# Fitting a nanobody to a helical patch on a bacterial ferredoxin

A proline, the second of an adjacent pair at the start of a helix, sat in the middle of the site on this bacterial ferredoxin, its ring surrounded by nanobody side chains. Nothing was measured at the bench: all structures and outcomes here were computed by prediction.

Target sequence: METELKAAVASLGLEQYRRHIFLCADQTEAKCCAKEAGLAAWEFLKARLKELKLVGPEPLVFRTKANCLRVCVQGPVAVVYPEGVWYHSCHPPVLERIIQEHLIGGRVVTEFAFATNPHFGPA

Starting nanobody: EVQLVESGGGLVQTGGSLRLSCTASGSTISDYYMGWYRQVPGTQYELVAGIFSDGSTDYEDSVKGRFTISRDNAKNTLYLQMNSLKPEDTGMYYCAGASYKTGSASWGQGTQVTVSS

Structure prediction before any mutation:
Amino acid sequence: METELKAAVASLGLEQYRRHIFLCADQTEAKCCAKEAGLAAWEFLKARLKELKLVGPEPLVFRTKANCLRVCVQGPVAVVYPEGVWYHSCHPPVLERIIQEHLIGGRVVTEFAFATNPHFGPA
Amino acid sequence: EVQLVESGGGLVQTGGSLRLSCTASGSTISDYYMGWYRQVPGTQYELVAGIFSDGSTDYEDSVKGRFTISRDNAKNTLYLQMNSLKPEDTGMYYCAGASYKTGSASWGQGTQVTVSS
Repeated sequence: METELKAAVASLGLEQYRRHIFLCADQTEAKCCAKEAGLAAWEFLKARLKELKLVGPEPLVFRTKANCLRVCVQGPVAVVYPEGVWYHSCHPPVLERIIQEHLIGGRVVTEFAFATNPHFGPA
Repeated sequence: EVQLVESGGGLVQTGGSLRLSCTASGSTISDYYMGWYRQVPGTQYELVAGIFSDGSTDYEDSVKGRFTISRDNAKNTLYLQMNSLKPEDTGMYYCAGASYKTGSASWGQGTQVTVSS
């Protein structure tokens, strides 16, 4: 018997994606960046990952909209795991570079990276 | 695929003005997010100004009131009017754009702006 959770795991490929991008958007407090800029960046990210077929039941990438990532300057801010790389100024042109170079290619976009913390590094 | 070519950079005195242009070909940019980015050698890139498809704009705090981004859809061209230039505005300026609908994204090769004291 398949539960609703087992169905969600399968349909989203929760055990299969290689990289996870979190993007700061839709902030309750708009002091760190314009809310419109964050939402526009988020909509671009969703549409682009779908177009490239990077999400779905056999995903390469997983995405999460975060209301706030606590870095309230030079937004929209994103972080990519497992490498733990933090990016500033993540409007659509920068997001496209992150998608192609980092999410797909495994290479950090150093021109916009401001911190790196992989947490659990290689075992 | 859209190609972007910047022009209008150069050497200018403190307090002076420049107008950068970014001409697009291969696709129309009317539905694009467009932006100007800059890099001082040895530093990170930073967003200078952006313009959304609906015409709304966003500016980096240090350029507000001095720089104006605009778009001429008939000429398929993005502009950056830079007034009251300061030495810290010196850098390589890049035009970039992305379509929300197709995910097409492109960067220009850059144009140098140098502000002397």

Numbering is sequential along each chain and follows no antibody scheme. The proline was target Pro93, and around it lay binder Tyr33 of CDR1, Ala96 and Ala98 of CDR3, and framework Trp107. On one side the binder's framework met the target loop carrying Glu111 and Phe112; on the other, CDR2 and CDR3 reached the target helix bearing Ala37, Ala40, Phe44 and Arg48. Each round made one substitution in the template, the best design up to that point.

## 1. Tyr33Lys

Binder Tyr33, which lay against target His91, Pro92 and Pro93, became lysine. Predicted affinity fell sharply, and the nanobody could no longer be placed reliably. A flexible, charged chain was probably a poor replacement for an aromatic face against proline rings.

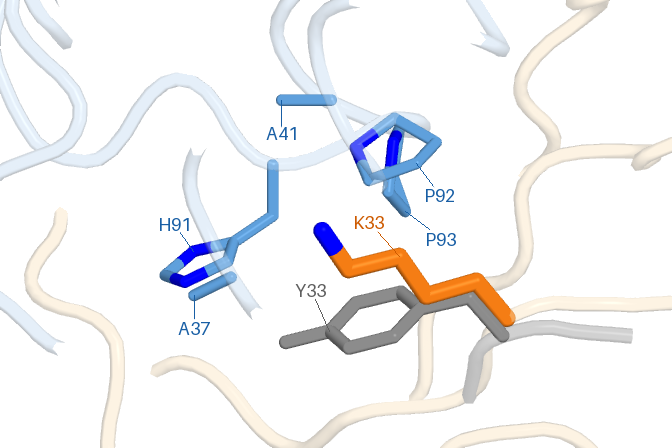
Tyr33Lys overlaid on the template's pose, with the old side chain gray, the new one orange, and target Ala37, Ala41, His91, Pro92 and Pro93 blue. Each close-up shows one of several predicted models, with close polar atoms joined by dashes; the text goes by what most predictions agree on, which may be fewer bonds.

## 2. Phe52Trp

In CDR2, tryptophan replaced Phe52, which rested on target Ala37 and Ala40. The variant was a better predicted binder and became the template. Trp52 kept both alanines and also reached target His91 and Pro92, while binder Tyr100 lost its contact with Pro92. The longer side chain may have fitted this largely nonpolar surface better, although no particular contact could be credited.

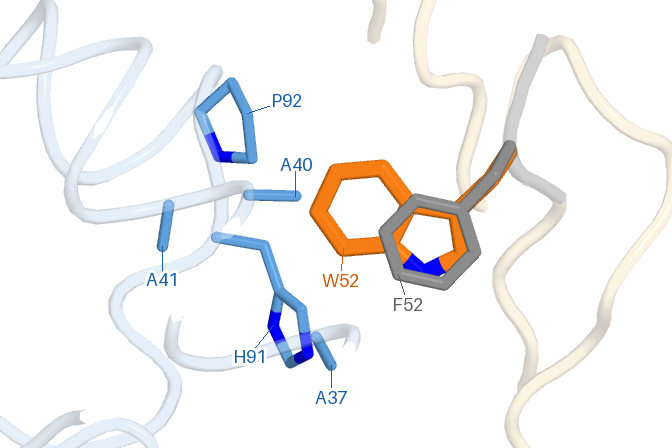
Phe52Trp with target Ala37, Ala40, Ala41, His91 and Pro92.

## 3. Tyr33Arg

Arginine took the place of binder Tyr33 over target His91 and the proline pair. This was computed to be strongly unfavorable, and no dependable binding mode emerged. The guanidinium group is flat, but its charge and flexible stalk presumably suited the prolines poorly.

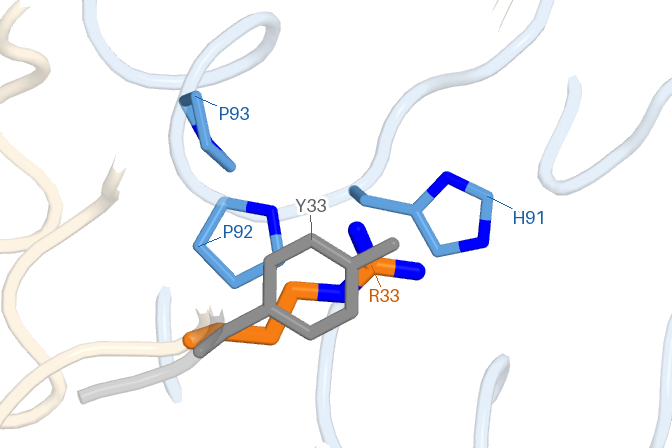
Tyr33Arg overlaid on the template's pose, beside target His91, Pro92 and Pro93.

## 4. Tyr33Ile

The same tyrosine, covering target His91 through Pro93, was changed to isoleucine. The result was a far poorer predicted binder whose position on the target was uncertain. Hydrophobicity alone seemed insufficient, perhaps because a short, branched side chain cannot span what the ring did.

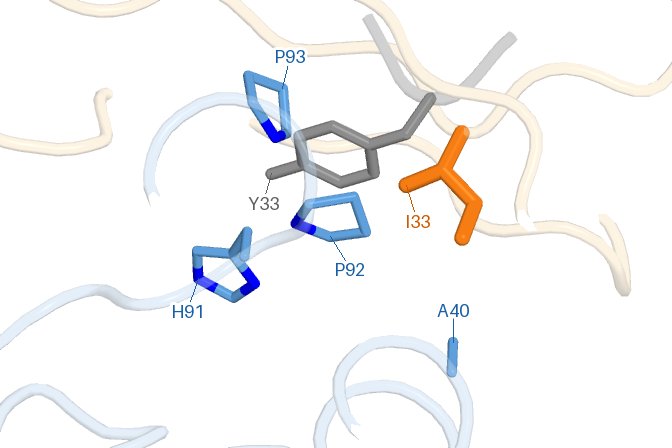
Tyr33Ile with target Ala40, His91, Pro92 and Pro93.

## 5. Gly97Ser

Gly97 of CDR3, which only grazed target Pro93, became serine. Predicted affinity dropped steeply. The serine made the same marginal contact, so the contacts did not explain the loss. The loop may have needed glycine's backbone freedom or its lack of a side chain.

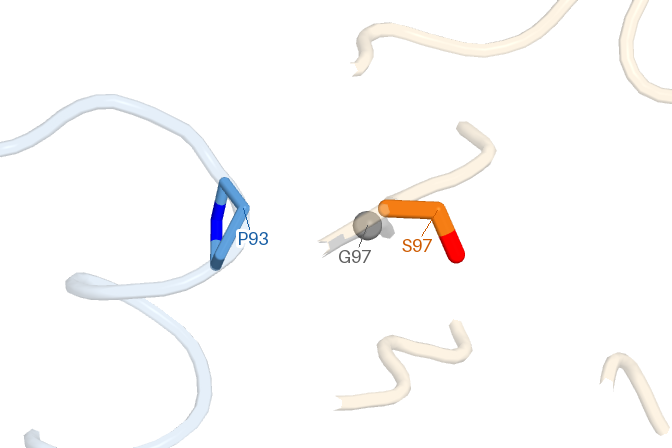
Gly97Ser beside target Pro93.

## 6. Gly97Lys

Lysine was substituted for binder Gly97, at the fringe of target Pro93. The change was computed to be highly unfavorable, leaving no trustworthy model of the complex. Together with serine, it suggested that the base of CDR3 had little tolerance for a side chain here.

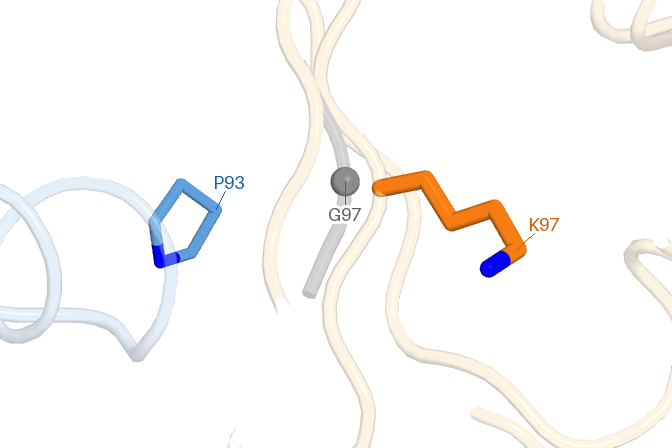
Gly97Lys beside target Pro93.

## 7. Tyr33His

Histidine replaced binder Tyr33 against target His91, Pro92 and Pro93. It was expected to reduce affinity greatly, and the binding mode was unresolved. Although aromatic, imidazole is smaller and more polar than the tyrosine ring and probably covered the prolines less well.

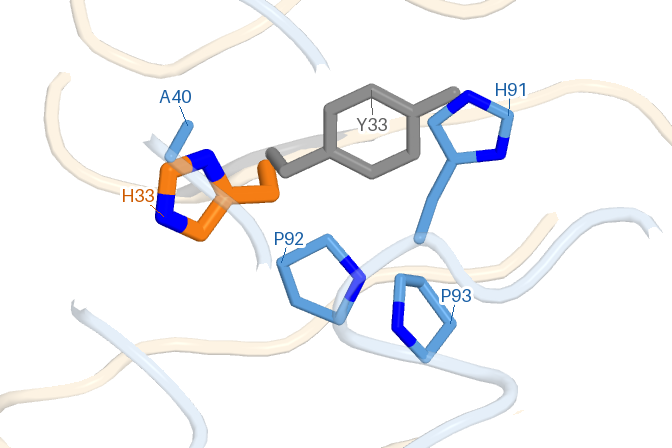
Tyr33His with target Ala40, His91, Pro92 and Pro93.

## 8. Tyr33Asn

Binder Tyr33, on that same histidine and proline surface, was exchanged for asparagine. Predicted affinity fell a long way, with no convincing placement of the nanobody. A small amide presumably lacked what the other replacements had lacked, a broad and mostly nonpolar ring.

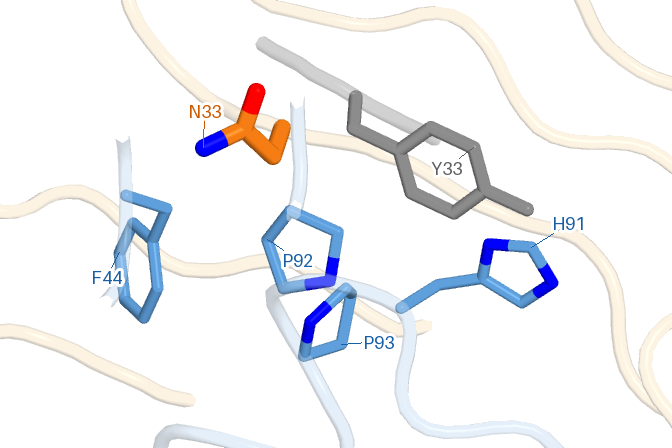
Tyr33Asn with target Phe44, His91, Pro92 and Pro93.

## 9. Trp52Met

Binder Trp52, which bridged target Ala37 and Ala40 to His91 and Pro92, became methionine. Predicted affinity was about unchanged, so tryptophan stayed. Met52 lay against target Glu36 and Ala37, and binder Tyr100 recovered its contact with Pro92. These gains may have offset the losses, implying that the indole's particular contacts were dispensable.

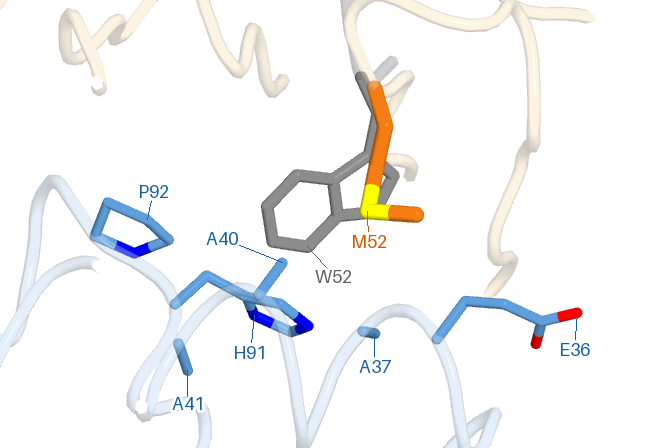
Trp52Met with target Glu36, Ala37, Ala40, Ala41, His91 and Pro92.

## 10. Ser99Phe

In CDR3, Ser99 brushed target Phe44 and was changed to phenylalanine. The substitution was computed to be roughly neutral and was not kept. The new ring found no stable partner on the target, which probably explained its lack of effect. Elsewhere, binder Leu47 took over from Trp52 in contacting target His91.

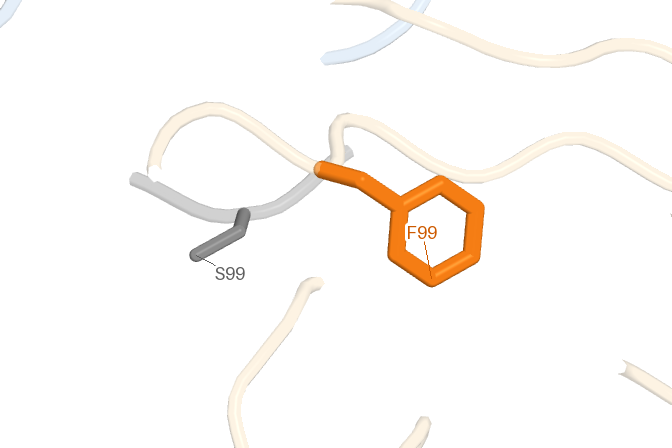
Ser99Phe with the template overlaid on the new pose and no target residue near enough to draw.

## 11. Ala96Ser

Serine replaced binder Ala96, which sat directly against target Pro93. This gave a much poorer predicted binder with no well-defined position on the target. The likely cost was burying a hydroxyl in a snug nonpolar contact, where the proline ring could offer no hydrogen bond.

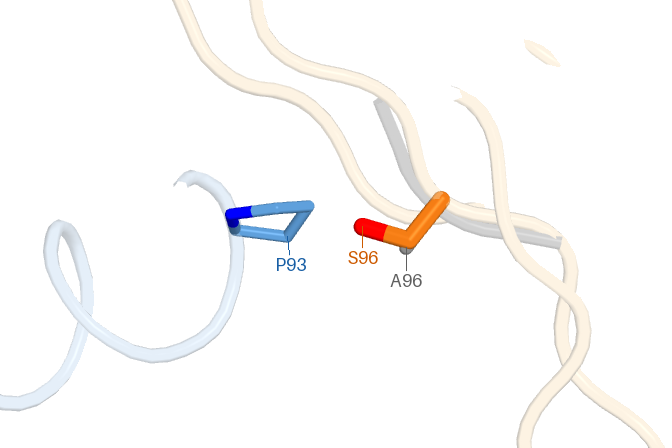
Ala96Ser beside target Pro93.

## 12. Ser104Trp

Ser104 of CDR3, in glancing contact with target Arg48, became tryptophan. Predicted affinity fell. An indole can stack on arginine, but this one made no persistent target contact, and its bulk may simply have disturbed the loop.

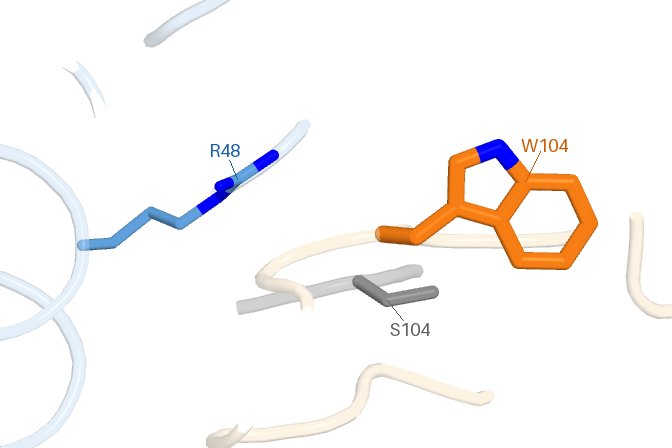
Ser104Trp beside target Arg48.

## 13. Asp58Ser

Asp58 of CDR2, just within reach of target His91, was shortened to serine. The substitution was expected to reduce affinity severely, and the complex could not be modelled with confidence. So light a contact hardly accounted for this, though the carboxylate may have offered the histidine a polar partner that serine could not match.

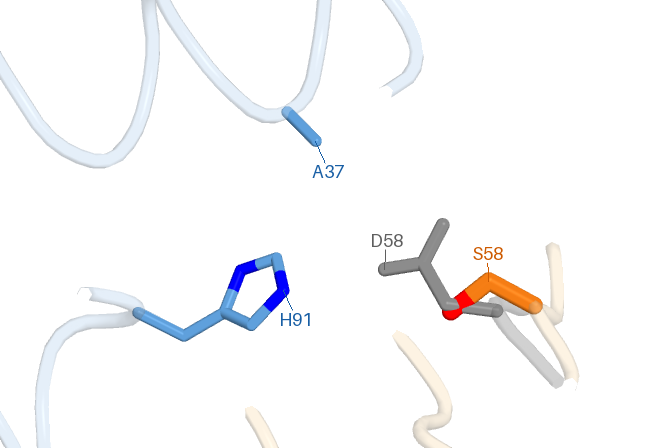
Asp58Ser with target Ala37 and His91.

## 14. Ala105Trp

Tryptophan was put in place of CDR3 Ala105, which leaned on target Glu96. A large fall in predicted affinity followed, and the nanobody's placement became unreliable. There was probably too little room for an indole so close to the target helix.

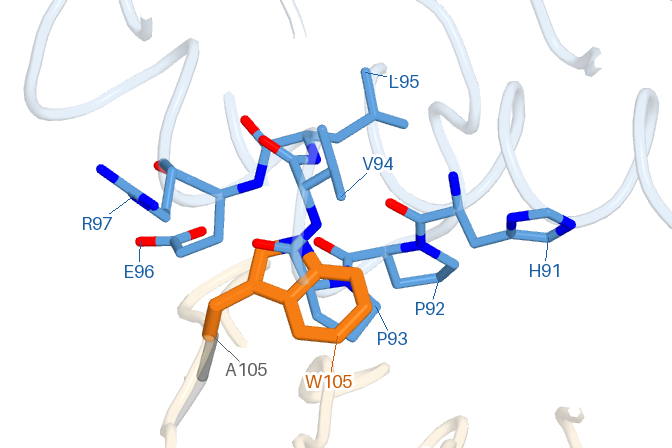
Ala105Trp overlaid on the template's pose, with target His91 through Arg97.

## 15. Tyr100Glu

Tyr100 of CDR3, which rested on target Phe44, became glutamate. Predicted affinity rose sharply, and this variant became the template. Glu100 only skimmed Phe44, and the backbone hydrogen bond from binder Gly103 to target Arg48 disappeared, so the contacts did not explain the gain. A charged side chain may have been better solvated here or let the loop settle differently.

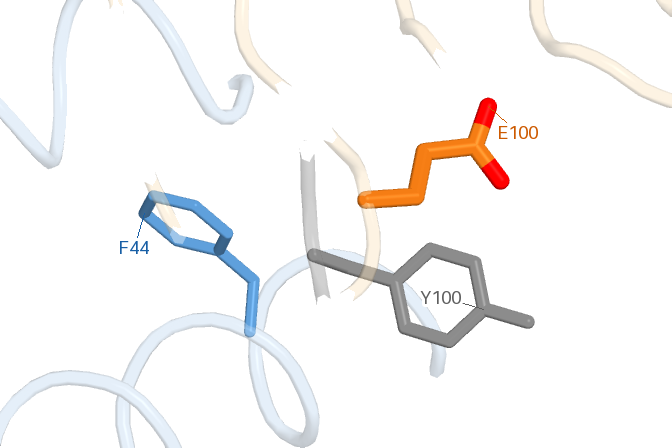
Tyr100Glu beside target Phe44.

## 16. Ser99Tyr

Binder Ser99, now next to Glu100 and still lightly touching target Phe44, was changed to tyrosine. This was computed to be favorable and was carried forward. Tyr99 itself made only slight contact with Phe44, but binder Thr102 now lay against target Ala47 and formed hydrogen bonds to Glu51 and the backbone of Arg48. The benefit therefore seemed indirect, through a repositioned CDR3. Phenylalanine had been neutral on the earlier template, so the difference could have come from the hydroxyl, the neighboring glutamate, or both.

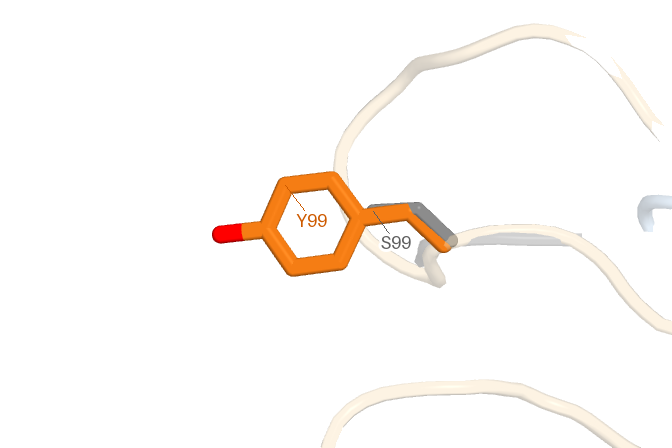
Ser99Tyr, with no target residue near enough to draw.

## The resulting design

The best design carried Phe52Trp, Ser99Tyr and Tyr100Glu. It was a far better predicted binder than the starting nanobody, and its interface was modelled with confidence.

Final sequence: EVQLVESGGGLVQTGGSLRLSCTASGSTISDYYMGWYRQVPGTQYELVAGIWSDGSTDYEDSVKGRFTISRDNAKNTLYLQMNSLKPEDTGMYYCAGAYEKTGSASWGQGTQVTVSS

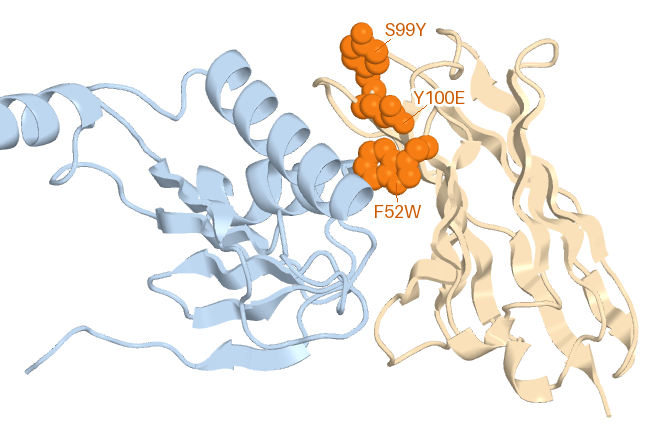
The final complex, with the target pale blue, the binder pale orange, and the Phe52Trp, Ser99Tyr and Tyr100Glu side chains as orange spheres.

## What this target wants from a binder

The predictions favored a close, nonpolar fit around target Pro92 and Pro93. That meant tyrosine at binder position 33, where charged, aliphatic and smaller polar replacements all fared badly, and small residues in CDR3: Ala96, Gly97 and Ala105. They also favored keeping binder Asp58, which formed a hydrogen bond to target His91 in the final model.

The binder's framework aromatics Tyr37, Tyr45 and Trp107 gathered around target Phe112. Binder Tyr45 also paired its backbone with that of target Glu111, binder Gln44 formed hydrogen bonds to target His88 and the Ala113 backbone, and binder Ala98 lay on the prolines. None of these was varied, so their importance was inferred from the structure alone.

The room for improvement lay along the target helix from Ala37 to Glu51. There the predictions favored tryptophan or methionine at binder position 52, glutamate over tyrosine at 100 and, alongside that glutamate, tyrosine at 99, with Thr102 reaching the helix. They argued against giving up the ring of Tyr33, adding polar side chains beside target Pro93, or placing anything as bulky as tryptophan at binder positions 104 and 105.